The binder, a nanobody, covered a mostly helical surface on an anti-sigma factor antagonist from Acetobacteraceae. On this surface, a phenylalanine and a group of leucines lay alongside small residues and a few polar or charged ones.

Target sequence: MDIKVNIRPEGTEVSLSGKLTFAAHAAFRTVVTEHVDRPGGQAVTLDLGGIEYIDSAGLGMLLLAREAAQKHGRAVILRGARAQVARILSVSKFDLLFGIRP

Starting nanobody: QVQLQQSGGGLVQAGGSLRLSCAASGRGYIISEMGWFRQAPGKEREFVGGIDWGTGSITYADSVRGRFTISRDDAKATVYLQMNSLKPEDTAVYYCATVVSRRNGIIVFYKFIWGQGTQVTVSS

The predicted pose of the binder on its target:
Amino acid sequence: MDIKVNIRPEGTEVSLSGKLTFAAHAAFRTVVTEHVDRPGGQAVTLDLGGIEYIDSAGLGMLLLAREAAQKHGRAVILRGARAQVARILSVSKFDLLFGIRP
Amino acid sequence: QVQLQQSGGGLVQAGGSLRLSCAASGRGYIISEMGWFRQAPGKEREFVGGIDWGTGSITYADSVRGRFTISRDDAKATVYLQMNSLKPEDTAVYYCATVVSRRNGIIVFYKFIWGQGTQVTVSS
């Protein structure tokens, strides 16, 4: 999984590509620690447009990011989810926990 | 609450073998995945291998494929890591990990749980 971080005045953008699965947890946690679990503006956007597949560990990683952002009053927006990823987010009712954007 | 208890580890010469085990305990959660990560001094924690608890599908990091083997005992909620042909670069703290889920109303929550870690040292 590849991760790109863009810091902007309106918030932090984390672009993800590949598979958001169990194997990716350590790399994702590092990004959360360095760029999400801190004061740093308004929102955190997780761009899932490059994610091909998500499993239960992937859903747990999104929840980890949400918890970290909430400590600093920051909302988490999930953007660009497609196909299997979009279906899993919908079935999991993640629209109740995150901002969901196309 | 879910807790992970690790056992195994220690000091071994290069070419040797070790076996790690990790048992999950607790109620009210469903195990989705279990596996291992490792962290060498000065390095980030990295994936070693894992098993999808529902399908039995096993995945290994490239660096250990062919040398390490994951197995499980479903009845004991325990996962094992057999480490063969050990190299000095395998020296690390090995962490068991699991993903568990629990329904809370209409939302299913997922939680990633780490074990306490066990040192594996491979001397040349």

Residues are numbered sequentially along each chain, not by an antibody scheme. The structures and binding effects described here, however plausible, were computed rather than measured. Each variant was made from the best design so far, called the working design, and compared with it.

## Variant 1: E33F/M34K/G35F

In the binder's CDR1, Glu33 lay against target Phe22, close to Asp55, and hydrogen-bonded to Ser56 and the Ala57 backbone. Binder Met34 and Gly35 only grazed Phe22. For binding, E33F/M34K/G35F was predicted to be far inferior to the working design. No reliable pose emerged, perhaps because hydrogen bonds were lost and the added rings crowded Phe22.

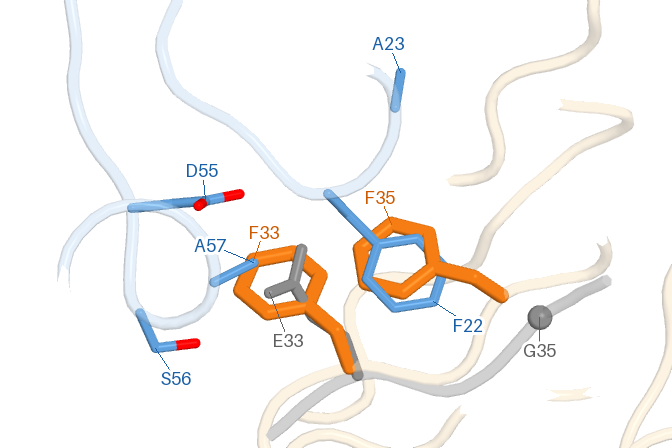
E33F and G35F laid onto the earlier pose, with old side chains gray, new ones orange and target residues, including Phe22, Asp55 and Ser56, blue. Dashes in these pictures mark polar contacts in a single prediction; the description keeps to bonds found in a majority of the models.

## Variant 2: S32L

Ser32 in CDR1 lightly touched target Ser56. According to the prediction, S32L made the binder much worse at holding the target. The pose changed, leaving Leu32 just within reach of target Thr30. The faint original contact did not explain so large a loss.

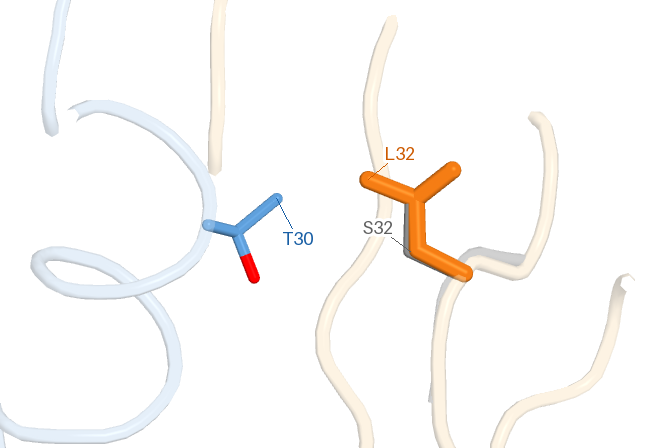
S32L near target Thr30, with the old binder laid onto the new pose.

## Variant 3: M34Q/I107N

Met34 in CDR1 brushed target Phe22, while Ile107 in CDR3 rested on target Leu96 and Leu97. The M34Q/I107N form performed far worse than the working design in the prediction. It could not be placed reliably. A polar asparagine probably suited the leucines poorly, though neither replacement was tested alone.

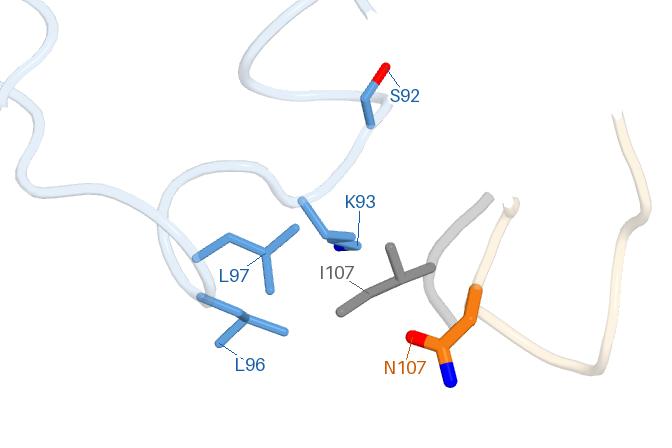
I107N laid onto the earlier pose, near target Lys93, Leu96 and Leu97.

## Variant 4: I106L

Ile106 in CDR3 leaned on target Leu96. In modelled binding, I106L left the binder on par with the working design, and it was not kept. Leu106 only skimmed target Lys93, suggesting that close packing from this position onto Leu96 was dispensable.

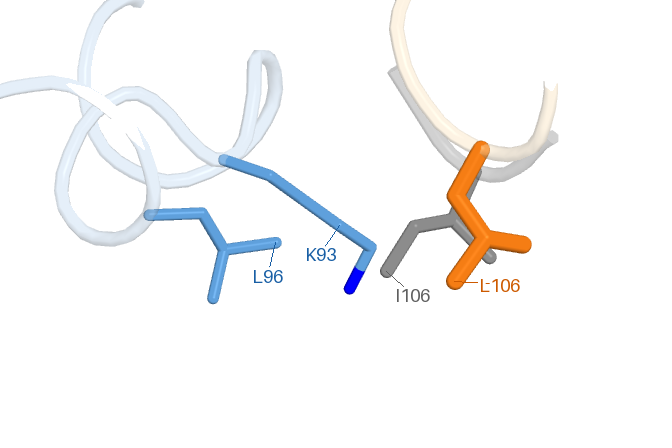
I106L with target Lys93 and Leu96.

## Variant 5: G35T/V99A/F109Y

Gly35 in CDR1 grazed target Phe22. In CDR3, Val99 sat against target Phe22, Ser56 and Ala57, and Phe109 against target Leu63 and Leu97. G35T/V99A/F109Y was predicted to make the binder much worse at holding the target. No dependable pose resulted. Crowding at 35, a cavity at 99 or a hydroxyl among the leucines could each have contributed.

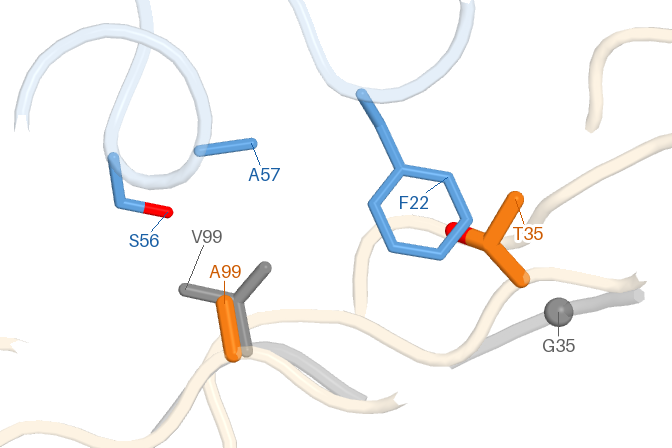
V99A and G35T laid onto the earlier pose, near target Phe22, Ser56 and Ala57.

## Variant 6: S32Y/W53L/V99I

Binder Ser32 brushed target Ser56, Trp53 in CDR2 had no steady target contact, and Val99 met target Phe22, Ser56 and Ala57. Against the target, the S32Y/W53L/V99I form was computed to perform far worse than the working design. Its placement was uncertain. Isoleucine may have overfilled the space at 99, but the replacements were not separated.

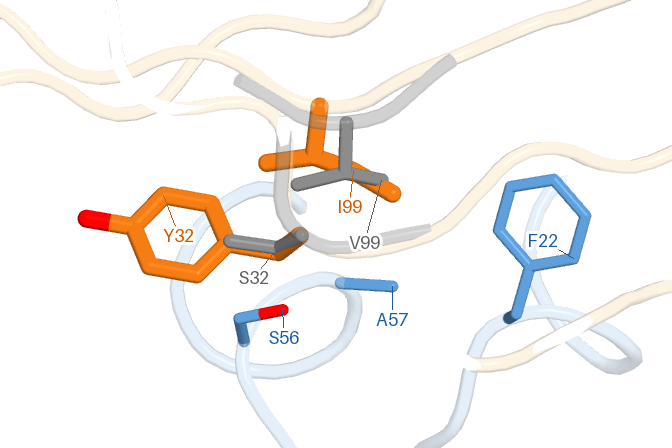
V99I and S32Y laid onto the earlier pose, near target Phe22, Ser56 and Ala57.

## Variant 7: E33Q

Binder Glu33 touched target Phe22 and hydrogen-bonded to Ser56 and the Ala57 backbone, with its negative charge near that of Asp55. In predicted binding, E33Q made the binder superior to the working design, and it was carried forward.

Gln33 still lay on Phe22 and now hydrogen-bonded to Asp55 and Ser56, while binder Ser32 gained a hydrogen bond to Ser56. Glutamine is about the size of glutamate, but its neutral amide can donate hydrogen bonds. It probably turned a repulsion from Asp55 into an attraction without disturbing the packing.

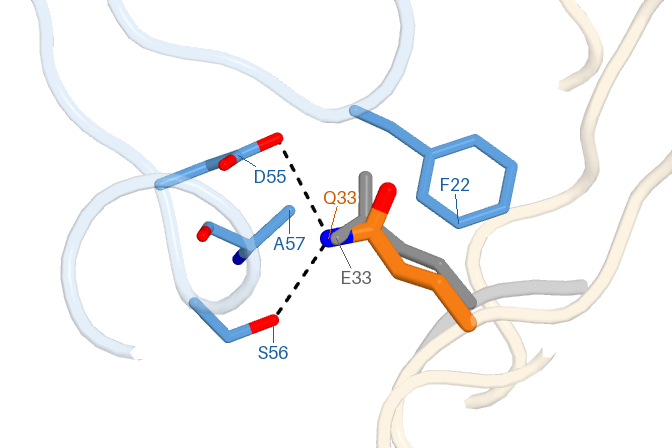
E33Q with target Phe22, Asp55, Ser56 and Ala57.

## Variant 8: I106L/I107T/Y110F

In CDR3, Ile106 contacted target Leu96, Ile107 target Leu96 and Leu97, and Tyr110 target Ser56, Leu59 and Leu63. According to the prediction, I106L/I107T/Y110F left the binder far less able to hold the target. No trustworthy pose was found. Since I106L had been neutral alone, the likelier causes were the smaller, polar threonine, the missing tyrosine hydroxyl, or both.

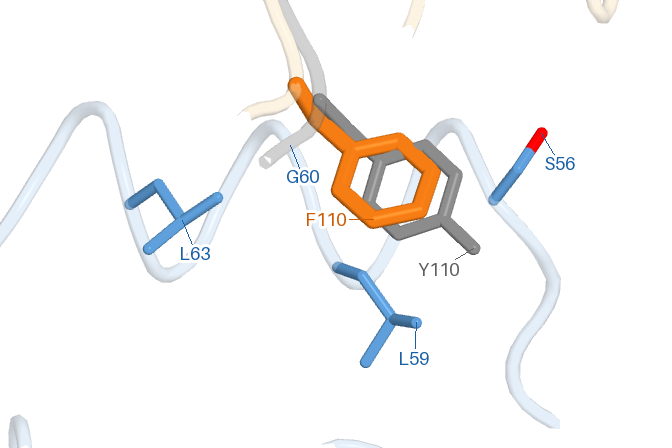
Y110F laid onto the earlier pose, near target Ser56, Leu59 and Leu63.

## Variant 9: I106K

This replacement put a positive charge in place of binder Ile106, which rested on target Leu96. The I106K form performed on a par with the working design in the prediction and was not adopted. Lys106 made only glancing contact with target Lys93 and Leu96. Tolerance of both leucine and lysine suggested a peripheral, partly exposed position.

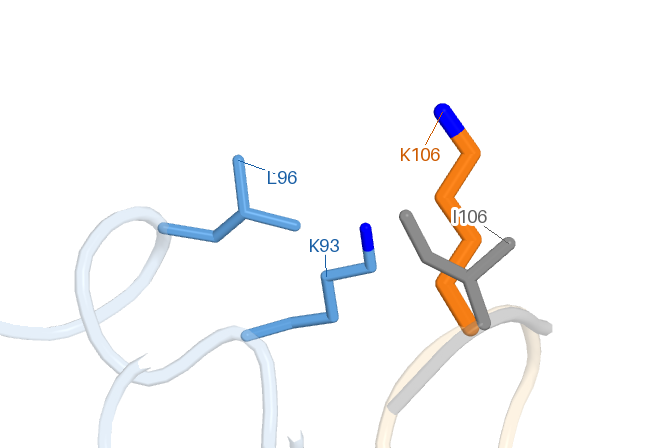
I106K with target Lys93 and Leu96.

## Variant 10: G50L/I107W/F112T

Gly50 in CDR2 grazed target Phe22. In CDR3, Ile107 lay on target Leu96 and Leu97, and Phe112 on target Phe22 and His25. For binding, G50L/I107W/F112T was expected to be inferior to the working design. In a different pose, Leu50 met target Ala26, Trp107 lay along target Lys4, Val5 and Asn6, and Thr112 brushed target Ala27. The changes in size presumably spoiled the original fit.

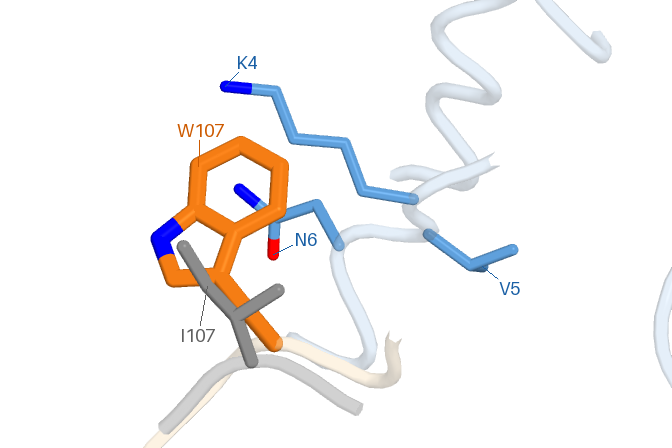
I107W near target Lys4, Val5 and Asn6, with the old binder laid onto the new pose.

## Variant 11: Y110L/F112V

Binder Tyr110 covered target Ser56, Leu59 and Leu63, and binder Phe112 met target Phe22 and His25. Y110L/F112V was predicted to weaken the binder's hold greatly. The complex had no reliable arrangement. The smaller aliphatic side chains probably could not cover the surface that the rings had.

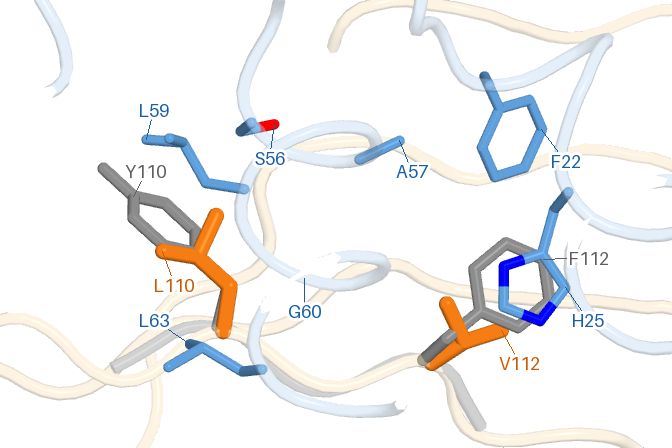
Y110L and F112V laid onto the earlier pose, near target Phe22, His25, Leu59 and Leu63.

## Variant 12: M34Y/F109M

Met34 in CDR1 lightly touched target Phe22, and Phe109 in CDR3 pressed on target Leu63 and Leu97. Against the target, the M34Y/F109M form was computed to perform better than the working design, and both replacements were carried forward.

Tyr34 still only brushed Phe22, and Met109 lay on Leu63. Binder Phe112 gained contact with target Ala57 and Gly60, while framework Phe37 traded target Ala26 for His25. A flexible methionine may have let the neighboring rings settle more closely, but the gain could not be assigned to either replacement.

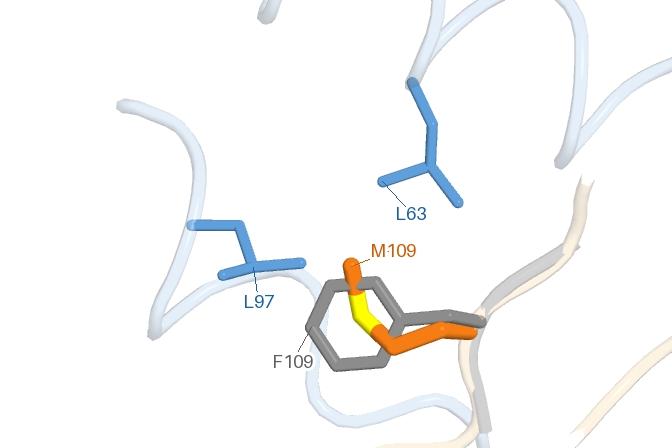
F109M with target Leu63 and Leu97.

## Variant 13: G35E/I107Q

Binder Gly35 sat just within reach of target Phe22, and Ile107 rested on target Leu96 and Leu97. In modelled binding, G35E/I107Q made the binder far inferior to the working design. The pose shifted: Glu35 grazed target Ala26 and Arg29, while Gln107 lay on target Lys4 and hydrogen-bonded to Asn6. Polar groups were probably unwelcome at the original hydrophobic site, and a hydrogen bond elsewhere did not compensate.

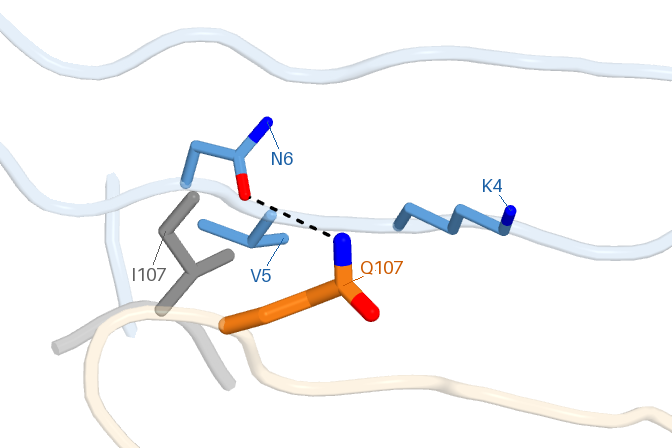
I107Q near target Lys4, Val5 and Asn6, with the old binder laid onto the new pose.

## Variant 14: M109L/F112R

Binder Met109 touched target Leu63, and Phe112 by now nestled among target Phe22, His25, Ala57, Gly60, Met61 and Leu64. According to the prediction, M109L/F112R made the binder much worse at holding the target. The binder relocated, with Leu109 on target Lys4 and Arg112 hydrogen-bonded to the target's Ala23 backbone. The cost of burying a charge in a largely nonpolar pocket was a plausible cause, although M109L may have contributed.

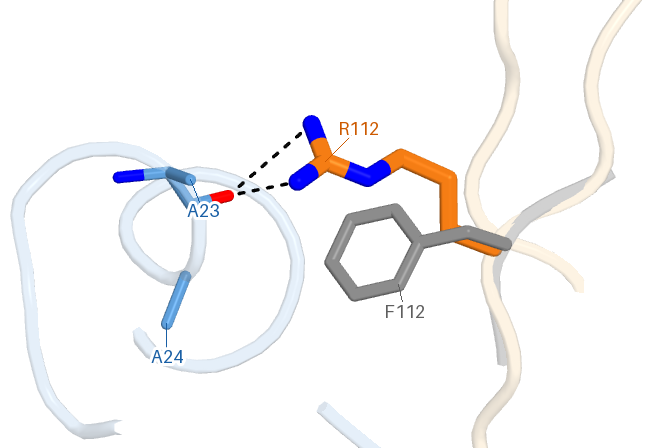
F112R near target Ala23 and Ala24, with the old binder laid onto the new pose.

## Variant 15: Y34Q/V99I

Binder Tyr34 skimmed target Phe22, and Val99 sat against target Phe22, Ser56 and Ala57. The Y34Q/V99I form performed far worse than the working design in the prediction. Gln34 and Ile99 kept the same partners, so the contacts did not explain the loss. Strain from the extra carbon at 99, or weaker support for CDR1 from position 34, remained possible.

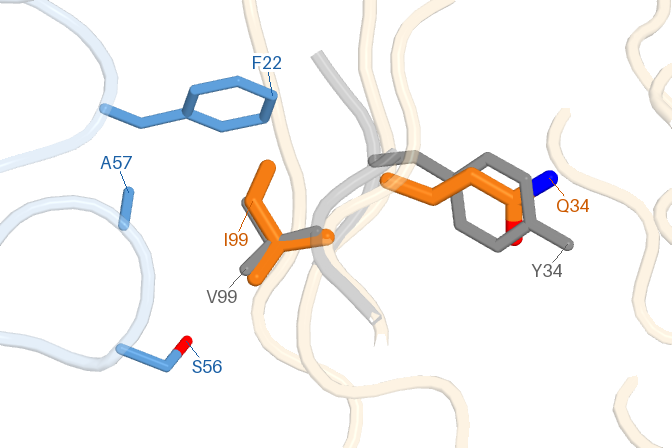
V99I and Y34Q with target Phe22, Ser56 and Ala57.

## Variant 16: S32Y/W53L/V108A

Binder Ser32 hydrogen-bonded to target Ser56, Trp53 in CDR2 lacked a consistent target contact, and Val108 in CDR3 grazed target Ser92 and Phe94. For binding, S32Y/W53L/V108A was predicted to be superior to the working design, and all three replacements were carried forward.

Tyr32 lay against Ser56, Leu53 still had no steady contact, and Ala108 brushed target Leu63 and Phe94. Binder Ile107 gained target Lys93, Ile106 lost its packing against target Leu96, and binder Asp52 came near the like-charged target Asp55. The tyrosine ring may have added useful packing, though no replacement was isolated. S32Y/W53L had also appeared in variant 6, which cast suspicion on V99I there, albeit in a different background.

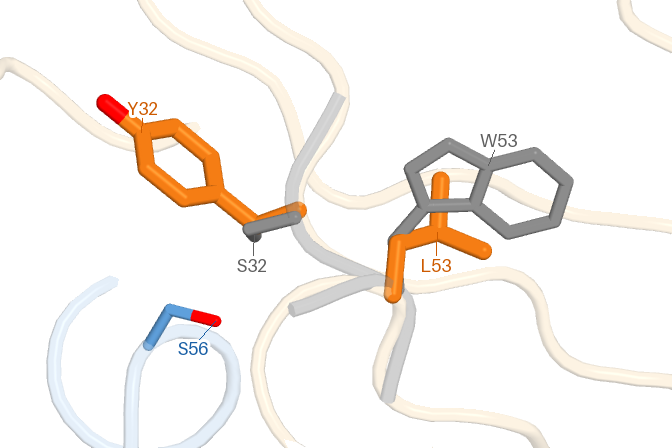
S32Y and W53L with target Ser56.

## Variant 17: V99W/Y110M

In CDR3, Val99 contacted target Phe22, Ser56 and Ala57, and Tyr110 contacted target Ser56, Leu59 and Leu63. V99W/Y110M was computed to make the binder far worse at holding the target. No credible pose emerged. Tryptophan was probably too large for the valine's space, and losing the tyrosine ring may have added to the cost.

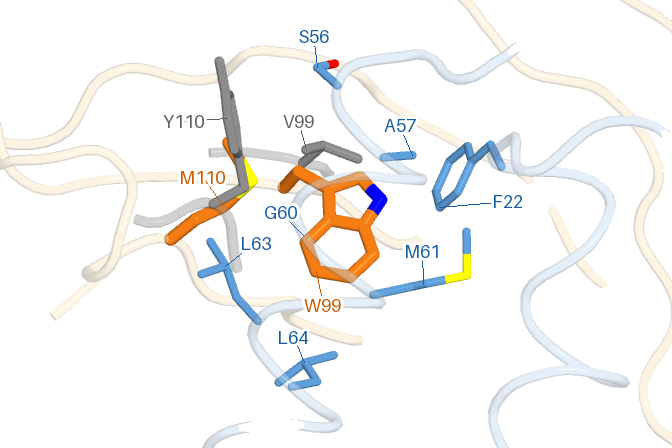
V99W and Y110M with target residues including Phe22, Ser56, Ala57 and Leu63.

## Variant 18: I107Y/M109V/F112L

Binder Ile107 lay on target Lys93 and Leu96, Met109 on target Leu63 and Leu97, and Phe112 in the pocket between target Phe22 and Leu64. Against the target, the I107Y/M109V/F112L form was predicted to perform far worse than the working design. In an altered pose, Tyr107 met target Lys4 and Asn6, Val109 grazed target Ile3 and Lys4, and Leu112 brushed target Met1 and Ala23. The new side chains were still largely hydrophobic, suggesting that shape mattered too.

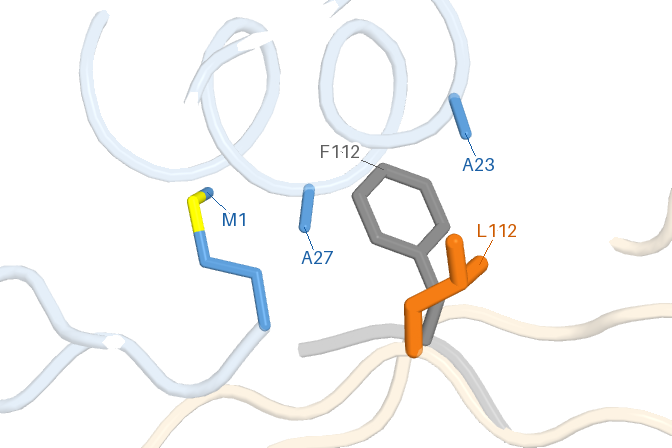
F112L near target Met1, Ala23 and Ala27, with the old binder laid onto the new pose.

## Variant 19: Q33L/M109V

Binder Gln33 rested on target Phe22 and hydrogen-bonded to Asp55 and Ser56, while Met109 met target Leu63 and Leu97. In predicted binding, Q33L/M109V made the binder far inferior to the working design. The pose changed, leaving faint contacts from Leu33 to target Ala26 and Thr30, and from Val109 to target Ile3 and Lys4. Leucine could not supply the amide's hydrogen bonds, and valine may have been too short to reach the target's leucines.

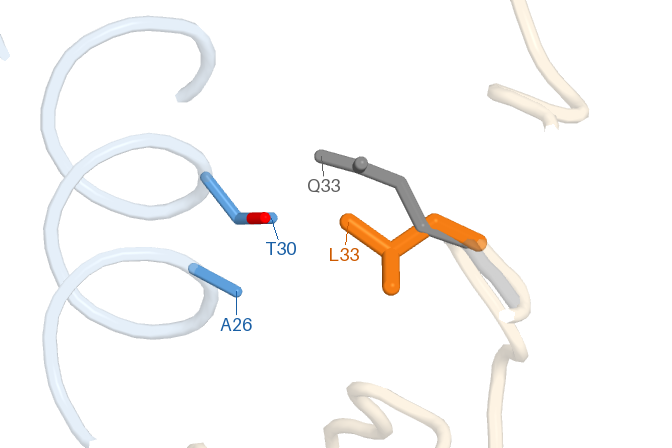
Q33L near target Ala26 and Thr30, with the old binder laid onto the new pose.

## The resulting design

The best design was variant 16, which carried S32Y/E33Q/M34Y/W53L/V108A/F109M. It was predicted to bind far better than the starting nanobody, and its interface was modelled with confidence.

Final sequence: QVQLQQSGGGLVQAGGSLRLSCAASGRGYIIYQYGWFRQAPGKEREFVGGIDLGTGSITYADSVRGRFTISRDDAKATVYLQMNSLKPEDTAVYYCATVVSRRNGIIAMYKFIWGQGTQVTVSS

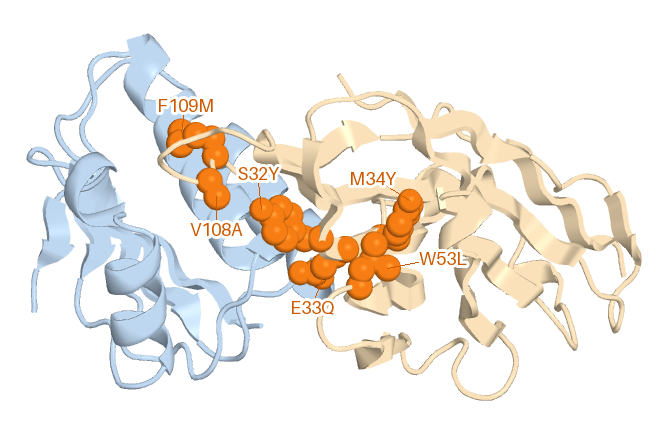
The whole final complex, with the target pale blue, the binder pale orange and the side chains that differ from the start as orange spheres.

## What the target wanted from a binder

The predictions favored a hydrophobic enclosure for target Phe22, built from binder Phe37, Phe47, Val99 and Phe112, with framework Trp114 against target His25. Valine at 99 and phenylalanine at 112 were best left in place, although both were only replaced alongside other residues, and the framework contacts were never varied. Over the target's leucines, the favored binder side chains were a branched, nonpolar Ile107, a flexible Met109 and an aromatic Tyr110.

The clearest single preference was for a neutral hydrogen-bonding amide, Gln33, facing target Asp55 and Ser56. Tyrosines at binder positions 32 and 34, Leu53 and Ala108 were, like Met109, favored only as parts of combinations, while position 106 tolerated leucine or lysine.

The predictions argued against a negative charge at 33 and against leucine at 32. On the weaker evidence of combined replacements, they also favored avoiding nonpolar side chains at 33, anything larger than glycine at 35, a change of size at 99, polar or aromatic residues at 107, and smaller or charged residues at 112.